# Substitutions in a minibinder against Aeromicrobium ribonuclease H

The target is ribonuclease H from Aeromicrobium.

Target sequence: MSGLTEDQKSRLLERFRSLSLGSAHLSAAHARMLVAEVDAVLGGVVEPEPRAEPVVPDGVVTIACDGSCLANPDGPTGWAWVATDGRSDSGGLANGTNNIGELLALINALEAHPDTALHLQLDSQYVLNSATKWIPGWKRKGWKTASGKPVANVDLMRRLDELLRAREEAGIPTTWEWVRGHNQHALNEEADRLAGEAARLAR

Starting binder: SDYEEDMKILKKLIKKFLPLFIEGNDLEEKYKKGEVSEKELEKIYKKQDDVMDDILEIANEHEISFDKLHDKMLKELEKMLKQ

Computed backbone of the complex, before any changes:
């Protein structure tokens, strides 16, 4: 820290302002930025793999999942999933949280599509990170968080792990997409509507 | 309270992350000059990711928005660079 020039400090601040905290792969984002900078210096046009929407192959069902809680962190809670195969489902519980709703949406989607290749659209970083990053570490640490407390919603997390492990063992493709809520993603908007309706009915 | 204790832990994790971010930036500059390997960059990025995962876990559990978290971390970085 000592010995940084004012230009170096300004560049650090600019780089941090541009950092996305929602990315599931911070190191991949940093690597892509660096490759793009080196490629520009070398004068070639090499398209680094930007963070872009995945291409969904034929035969893969896309499912958007969403949850809603009317009085978070303890109140009527709804969950929903909506799939490109024309199926959807929703449900509710009288007392839950936003995170419980989001987890239930994904769990119910996986339970309904046990043998289908899936592309999952989530607007919950909690659920996305749990499913793609944190569960393996939690299992190794005896289901404890970084603060040493039991993982929140541990029974739902174990169920999610069971479903994902079964798909992995069976070689059933599962891919993930982060989508911003309320950002004109048609399946996500429909899932949001169904989850909110289910929460209201769960009163 | 769990919230108050977790916010103390979050602050400590932010203070652990930011020096790793600064080190990563230095290694990126050296990589551009051919002075460090891609493997050395991957090592610092892995360290950053491990700490960031802990930060995000606490932030998400307490539903702290990414914008609010980002702003808090940026203010801490500004403070560190003035010292």
């Amino acid at each position: 820290m000592s010995g940084l020039t004012e230009d170096q400090k300004s560049r650090l601040l600019e780089r941090f302002r541009s950092l996305s905290l929602g990315s599931a792969h911070l190191s991949a984002a940093h690597a892509r930025m660096l490759v793009a900078e080196v490629d520009a210096v070398l004068g070639g046009v090499v398209e680094p793999e930007p963070r872009a929407e995945p291409v969904v192959p034929d035969g893969v069902v896309t499912i958007a999942c969403d949850g809603s809680c009317l009085a978070n962190p303890d109140g009527p809670t709804g969950w929903a999933w909506v799939a490109t195969d024309g199926r959807s489902d929703s449900g509710g519980l009288a007392n839950g949280t936003n995170n419980i709703g989001e987890l239930l949406a994904l769990i119910n989607a996986l339970e309904a599509h046990p043998d289908t290749a899936l592309h999952l659209q989530l607007d919950s970083q909690y659920v996305l990170n749990s499913a793609t990053k944190w569960i393996p570490g939690w299992k190794r640490k005896g289901w404890k968080t970084a603060s040493g407390k039991p993982v929140a919603n541990v029974d739902l997390m174990r169920r999610l792990d069971e479903l994902l492990r079964a798909r992995e063992e069976a070689g059933i493709p599962t891919t993930w997409e982060w989508v911003r809520g309320h950002n004109q993603h048609a399946l996500n908007e429909e899932a949001d509507r169904l989850a909110g309706e289910a929460a209201r009915l769960a009163r | 309270s769990d919230y108050e204790e977790d916010m103390k832990i979050l602050k400590k994790l932010i203070k652990k992350f930011l020096p790793l971010f600064i080190e990563g930036n230095d290694l990126e500059e050296k990589y551009k000059k051919g002075e460090v390997s891609e493997k050395e960059l991957e090592k610092i990025y892995k360290k950053q990711d491990d700490v960031m995962d802990d930060i995000l876990e606490i932030a998400n559990e307490h539903e702290i928005s990414f914008d609010k978290l980002h702003d808090k971390m940026l203010k801490e970085l500004e403070k560190m660079l003035k010292q």

All structures and changes in binding here are computed predictions, and none has been confirmed by measurement.

## 1. I9→F and H70→K

Binder I9, in helix 1, touches target S147. H70, in helix 3, lies against target F16, R17 and L21. For the double mutant, predicted affinity rises sharply relative to the starting design, making it the current lead.

F9 adds target A146, and K70 hydrogen-bonds to the target backbone at R17 and L19 instead of F16 and R17. The larger ring may cover its loop better, but neither substitution is isolated.

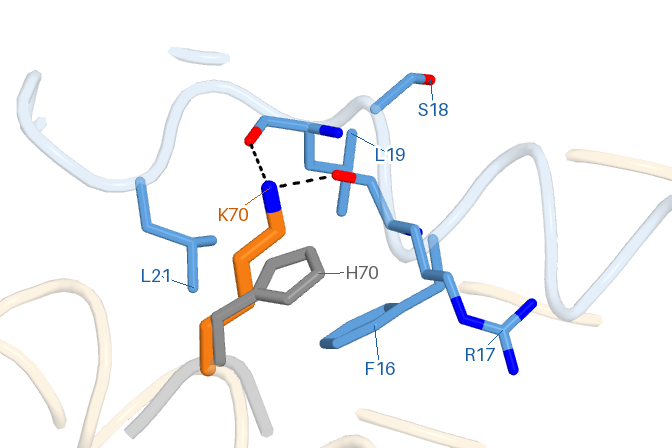
H70→K, with the old side chain gray, the new one orange and target F16, R17, L19 and L21 blue. Only one of the repeated predictions is pictured each time, with dashes for its possible hydrogen bonds; only those that persist from model to model count as bonds in the text.

## 2. F21→L and N60→T

Binder F21, in helix 1, nestles among target L12, R15, F16 and L19. N60, in helix 2, contacts target N99, Q125, Y126, N129 and W134. This mutant should bind less avidly than the current lead.

The binder shifts, L21 has no stable partner, and T60 keeps only target N99 and Y126. Both replacements may lack the necessary reach.

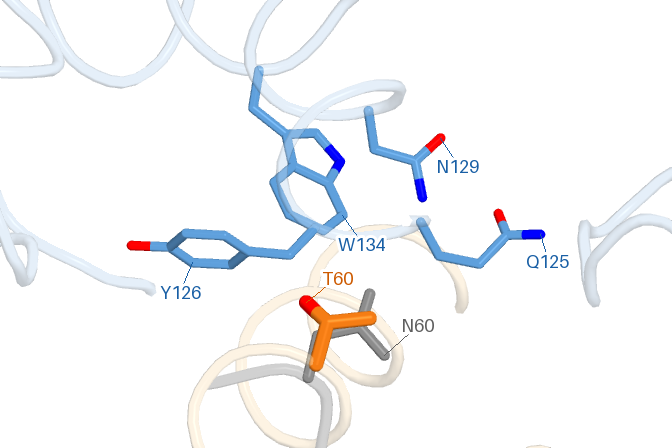
N60→T beside target Q125, Y126, N129 and W134.

## 3. D49→R and E61→K

In binder helix 2, D49 hydrogen-bonds to target S27, and E61 meets target N99 and A152. Given both charge reversals, the mutant is expected to roughly equal the current lead, which stays.

R49 bonds to the backbone of target L26 instead. K61 keeps its partners but approaches the like-charged target K149. Neither acid appears essential.

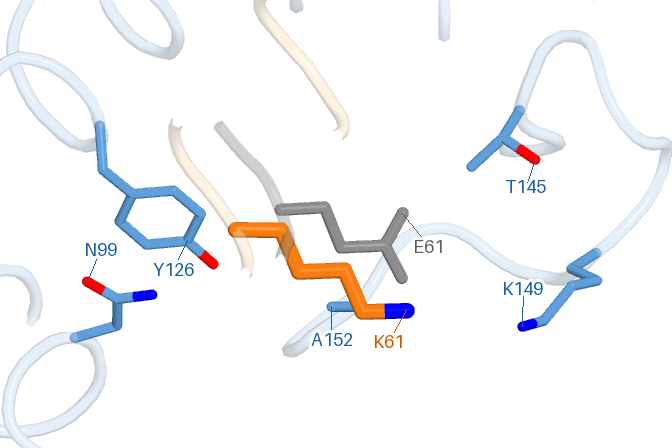
E61→K near target N99, K149 and A152.

## 4. E63→L and M80→Y

Binder loop residue E63 hydrogen-bonds to target N72 and N98, while M80, in helix 3, touches target M1. The pair yields a binder predicted to grip far less firmly than the current lead.

Y80 still meets target M1, but L63 only rests against target P73. The likely cost is that leucine's side chain cannot hydrogen-bond to this polar patch.

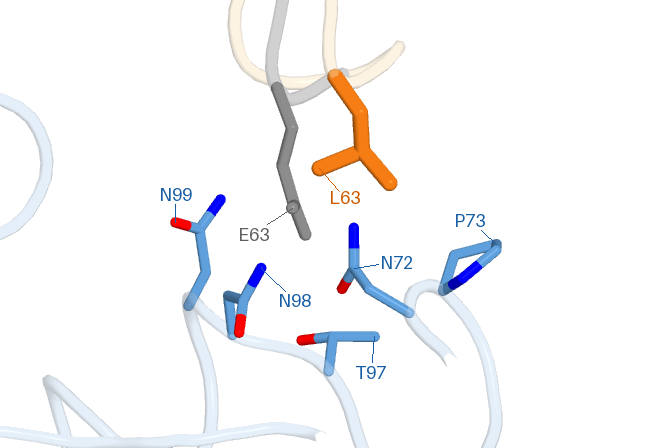
E63→L among target N72, P73, N98 and N99.

## 5. L56→N and E61→Q

In binder helix 2, L56 touches target W134, and E61 meets target N99 and A152. For this mutant, modelled affinity rises, and it becomes the current lead.

N56 stays against target W134. Q61 touches target V151 and bonds to the target backbone at P150 and A152. Binder D6 and D53 gain hydrogen bonds to target S147 and W134, respectively. These polar contacts may explain the gain, which could come from either substitution.

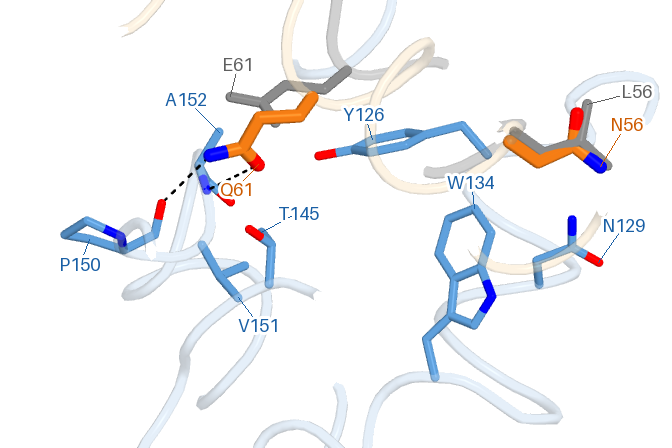
L56→N and E61→Q with target W134, P150, V151 and A152.

## 6. F21→D and I58→H

Binder F21 sits against target L12, R15 and F16, while I58, in helix 2, grazes the target's T145–S147 loop. This mutant should bind much less avidly than the current lead.

The complex cannot be modelled reliably, so the new contacts are unknown. Placing a charge against a largely hydrophobic patch is a plausible cause.

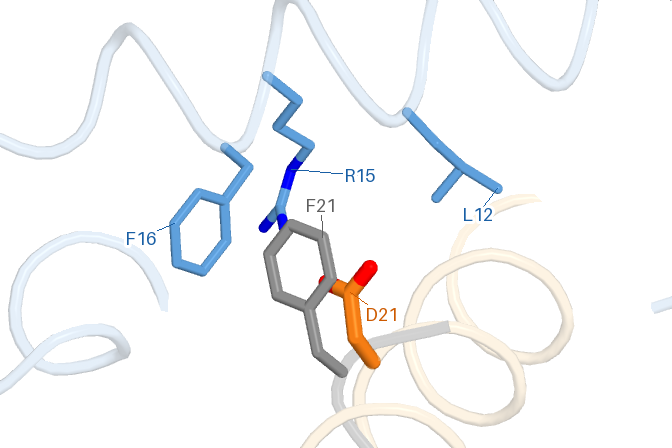
F21→D, laid onto the earlier design's pose, with target L12, R15 and F16.

## 7. E38→I and E63→G

Binder E38, in helix 2, has no lasting target contact. E63 hydrogen-bonds to target T97 and N99 in the current lead. Given these substitutions, the mutant is expected to fall short of that lead.

I38 reaches target V35, but G63 only brushes target N99. Losing the glutamate's hydrogen bonds again seems costly, and glycine may also loosen the loop.

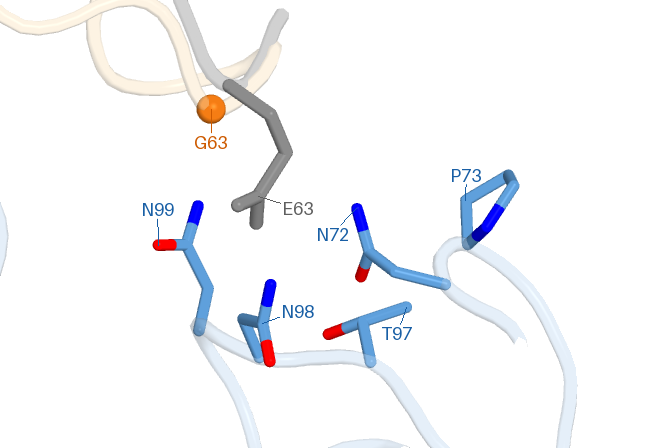
E63→G near target P73, T97 and N99.

## 8. N60→Q and K70→H

Binder N60 contacts target N99, Y126 and W134. K70, here returning to histidine, touches target F16, R17 and L19. The pair yields a binder computed to grip more firmly, and it becomes the current lead.

Q60 adds contact with target Q125 and hydrogen bonds to target N129 and the Y126 backbone. H70 bonds to the backbone of target F16. Glutamine's extra reach probably helps, though the credit cannot be divided. Lysine at position 70 appears dispensable.

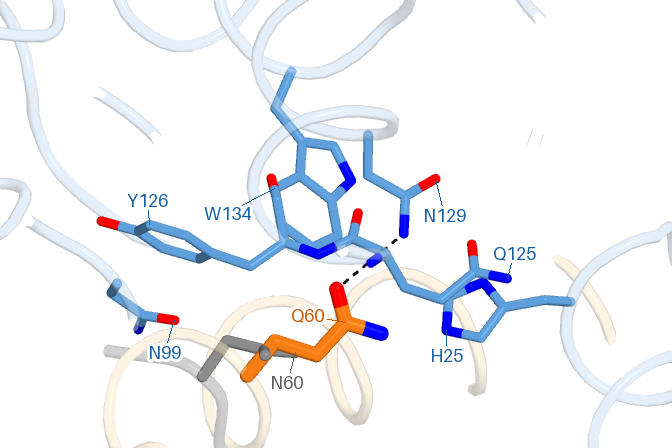
N60→Q among target N99, Q125, Y126, N129 and W134.

## 9. D2→Y and E5→L

Early in binder helix 1, D2 and E5 both touch target K149, with E5 forming a salt bridge. For this mutant, predicted affinity falls steeply relative to the current lead.

Y2 skims target P150, L5 loses contact, and the binder shifts, breaking D6's bonds to target S147 and K149. Releasing this target loop is the likely cause.

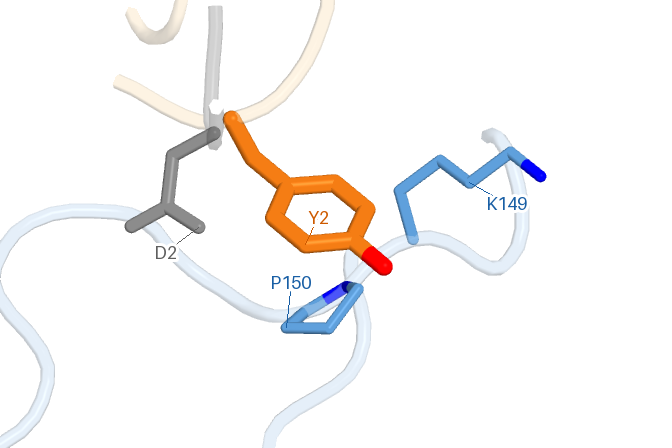
D2→Y near target K149 and P150, with the old binder laid onto the new pose.

## 10. D6→Y and E28→W

In binder helix 1, D6 bonds to target S147 and K149, and E28 forms a salt bridge with target R15. This mutant should bind less avidly than the current lead.

Y6 finds no stable partner, and W28 leans on target L34. That hydrophobic contact apparently cannot replace the lost polar bonds.

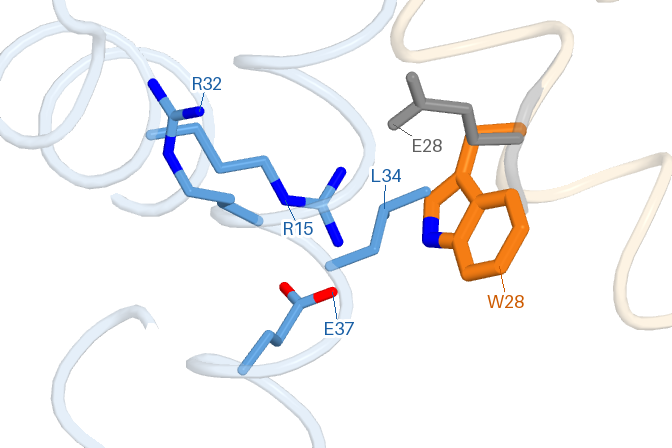
E28→W near target R15 and L34.

## 11. N25→T and M73→Q

Binder N25, in helix 1, touches target L12 and hydrogen-bonds to target R15. M73, in helix 3, rests on target F16. Given both substitutions, the mutant is expected to fall short of the current lead.

T25 grazes target Q8, Q73 disengages, and the binder shifts, separating its F21 from target F16. Either substitution could unsettle the fit along this target helix.

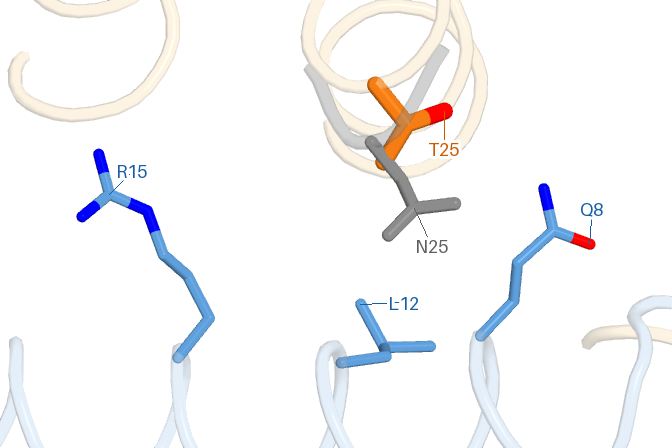
N25→T beside target Q8, L12 and R15.

## 12. Y45→R and E57→S

In binder helix 2, Y45 has no persistent partner. E57 lies against target W134, W138 and T145, hydrogen-bonding to W138 and the A146 backbone. The pair yields a binder predicted to grip less firmly than the current lead.

R45 is also unengaged, while S57 retains only target W134. Serine is probably too short to make the glutamate's bonds.

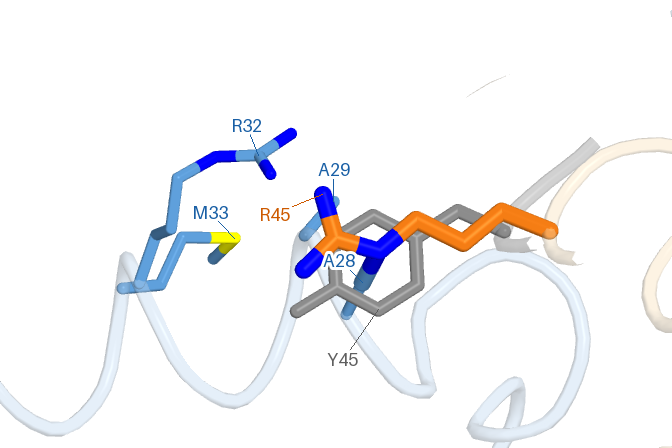
Y45→R with target A28, A29, R32 and M33.

## 13. F17→H and E57→L

Binder F17, in helix 1, brushes target F16, and E57 bonds to target W138 and A146. For this mutant, computed affinity falls far below the current lead's.

The binder shifts, and H17 makes no lasting contact. L57 touches target W134, W138 and T145 without hydrogen bonds, suggesting that bulk alone is insufficient here.

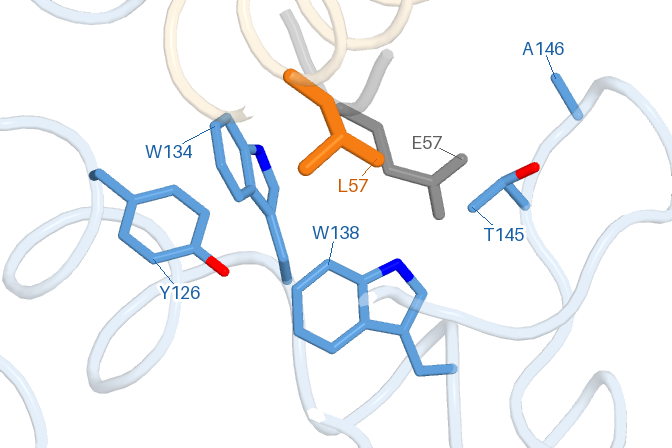
E57→L among target W134, W138, T145 and A146.

## 14. E57→M and E63→T

Binder E57 hydrogen-bonds to target W138 and A146, and E63 to target T97 and N99. This mutant should bind less avidly than the current lead.

M57 touches target W134 and W138, while T63 only skims target N72 and N99. The hydrogen bonds lost at both sites likely explain the decline.

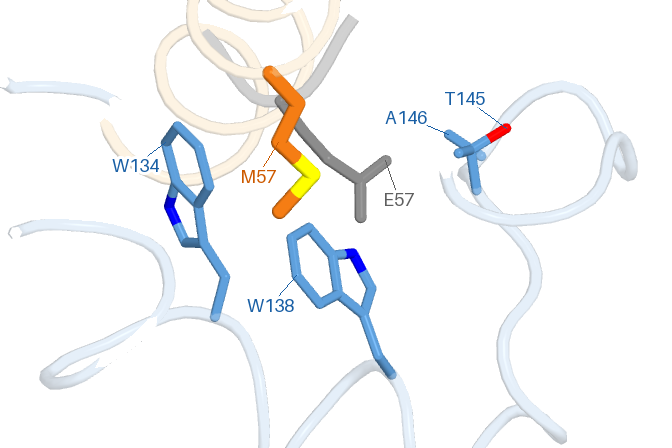
E57→M beside target W134, W138, T145 and A146.

## 15. D2→Y and L18→F

In binder helix 1, D2 touches target K149, and L18 grazes target F16. Given these substitutions, the mutant is expected to about match the current lead, and is not carried forward.

Y2 rests on target K149 and P150, and F18 on target F16, without net benefit. This points to E5→L as the problem in mutant 9, unless F18 masks a cost of Y2.

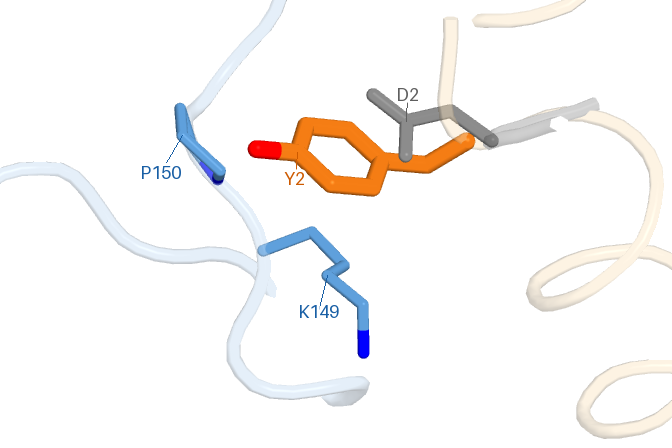
D2→Y beside target K149 and P150.

## 16. E5→Y and F21→Y

Binder E5 forms a salt bridge with target K149, and F21 contacts target L12, R15 and F16. The pair yields a binder modelled to grip about as firmly as the current lead, which is retained.

Y5 still touches target K149, so contact may matter more than charge there. Y21 stays against target L12 and F16 and bonds to their backbone, suggesting that either aromatic ring suits this site.

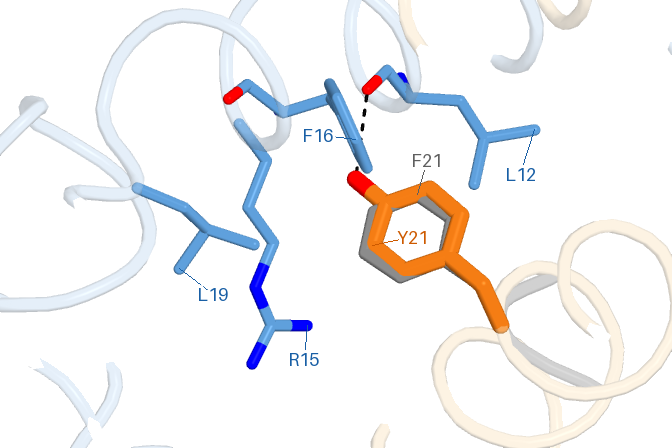
F21→Y among target L12, R15, F16 and L19.

## The final design and what the target wants

The best design overall is mutant 8, which differs from the start by I9→F, L56→N, N60→Q and E61→Q and is predicted to bind far more strongly.

Final binder: SDYEEDMKFLKKLIKKFLPLFIEGNDLEEKYKKGEVSEKELEKIYKKQDDVMDDINEIAQQHEISFDKLHDKMLKELEKMLKQ

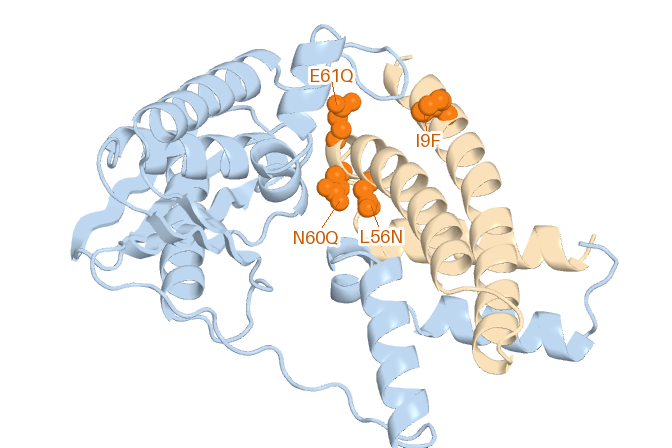
The final complex, with the target pale blue, the binder pale orange and side chains that differ from the start as orange spheres.

Because substitutions come in pairs, individual preferences are inferences. Along the target helix bearing L12, R15 and F16, the predictions favor an aromatic residue at binder position 21, supported by hydrophobic M73, with N25 and E28 bonding to target R15.

Around target Y126, W134 and W138, they favor long hydrogen-bonding side chains, namely binder E57 and Q60. Binder E63 does similar work at target T97 and N99. Binder N56 and Q61 are favored as a pair, and E5, D6 and F9 hold the target's A146–K149 loop, with tyrosine apparently tolerated at position 5.

The predictions argue against leucine or aspartate at binder position 21, threonine at 60, short or hydrophobic replacements at 57 and 63, and substitutions that let go of target S147 and K149.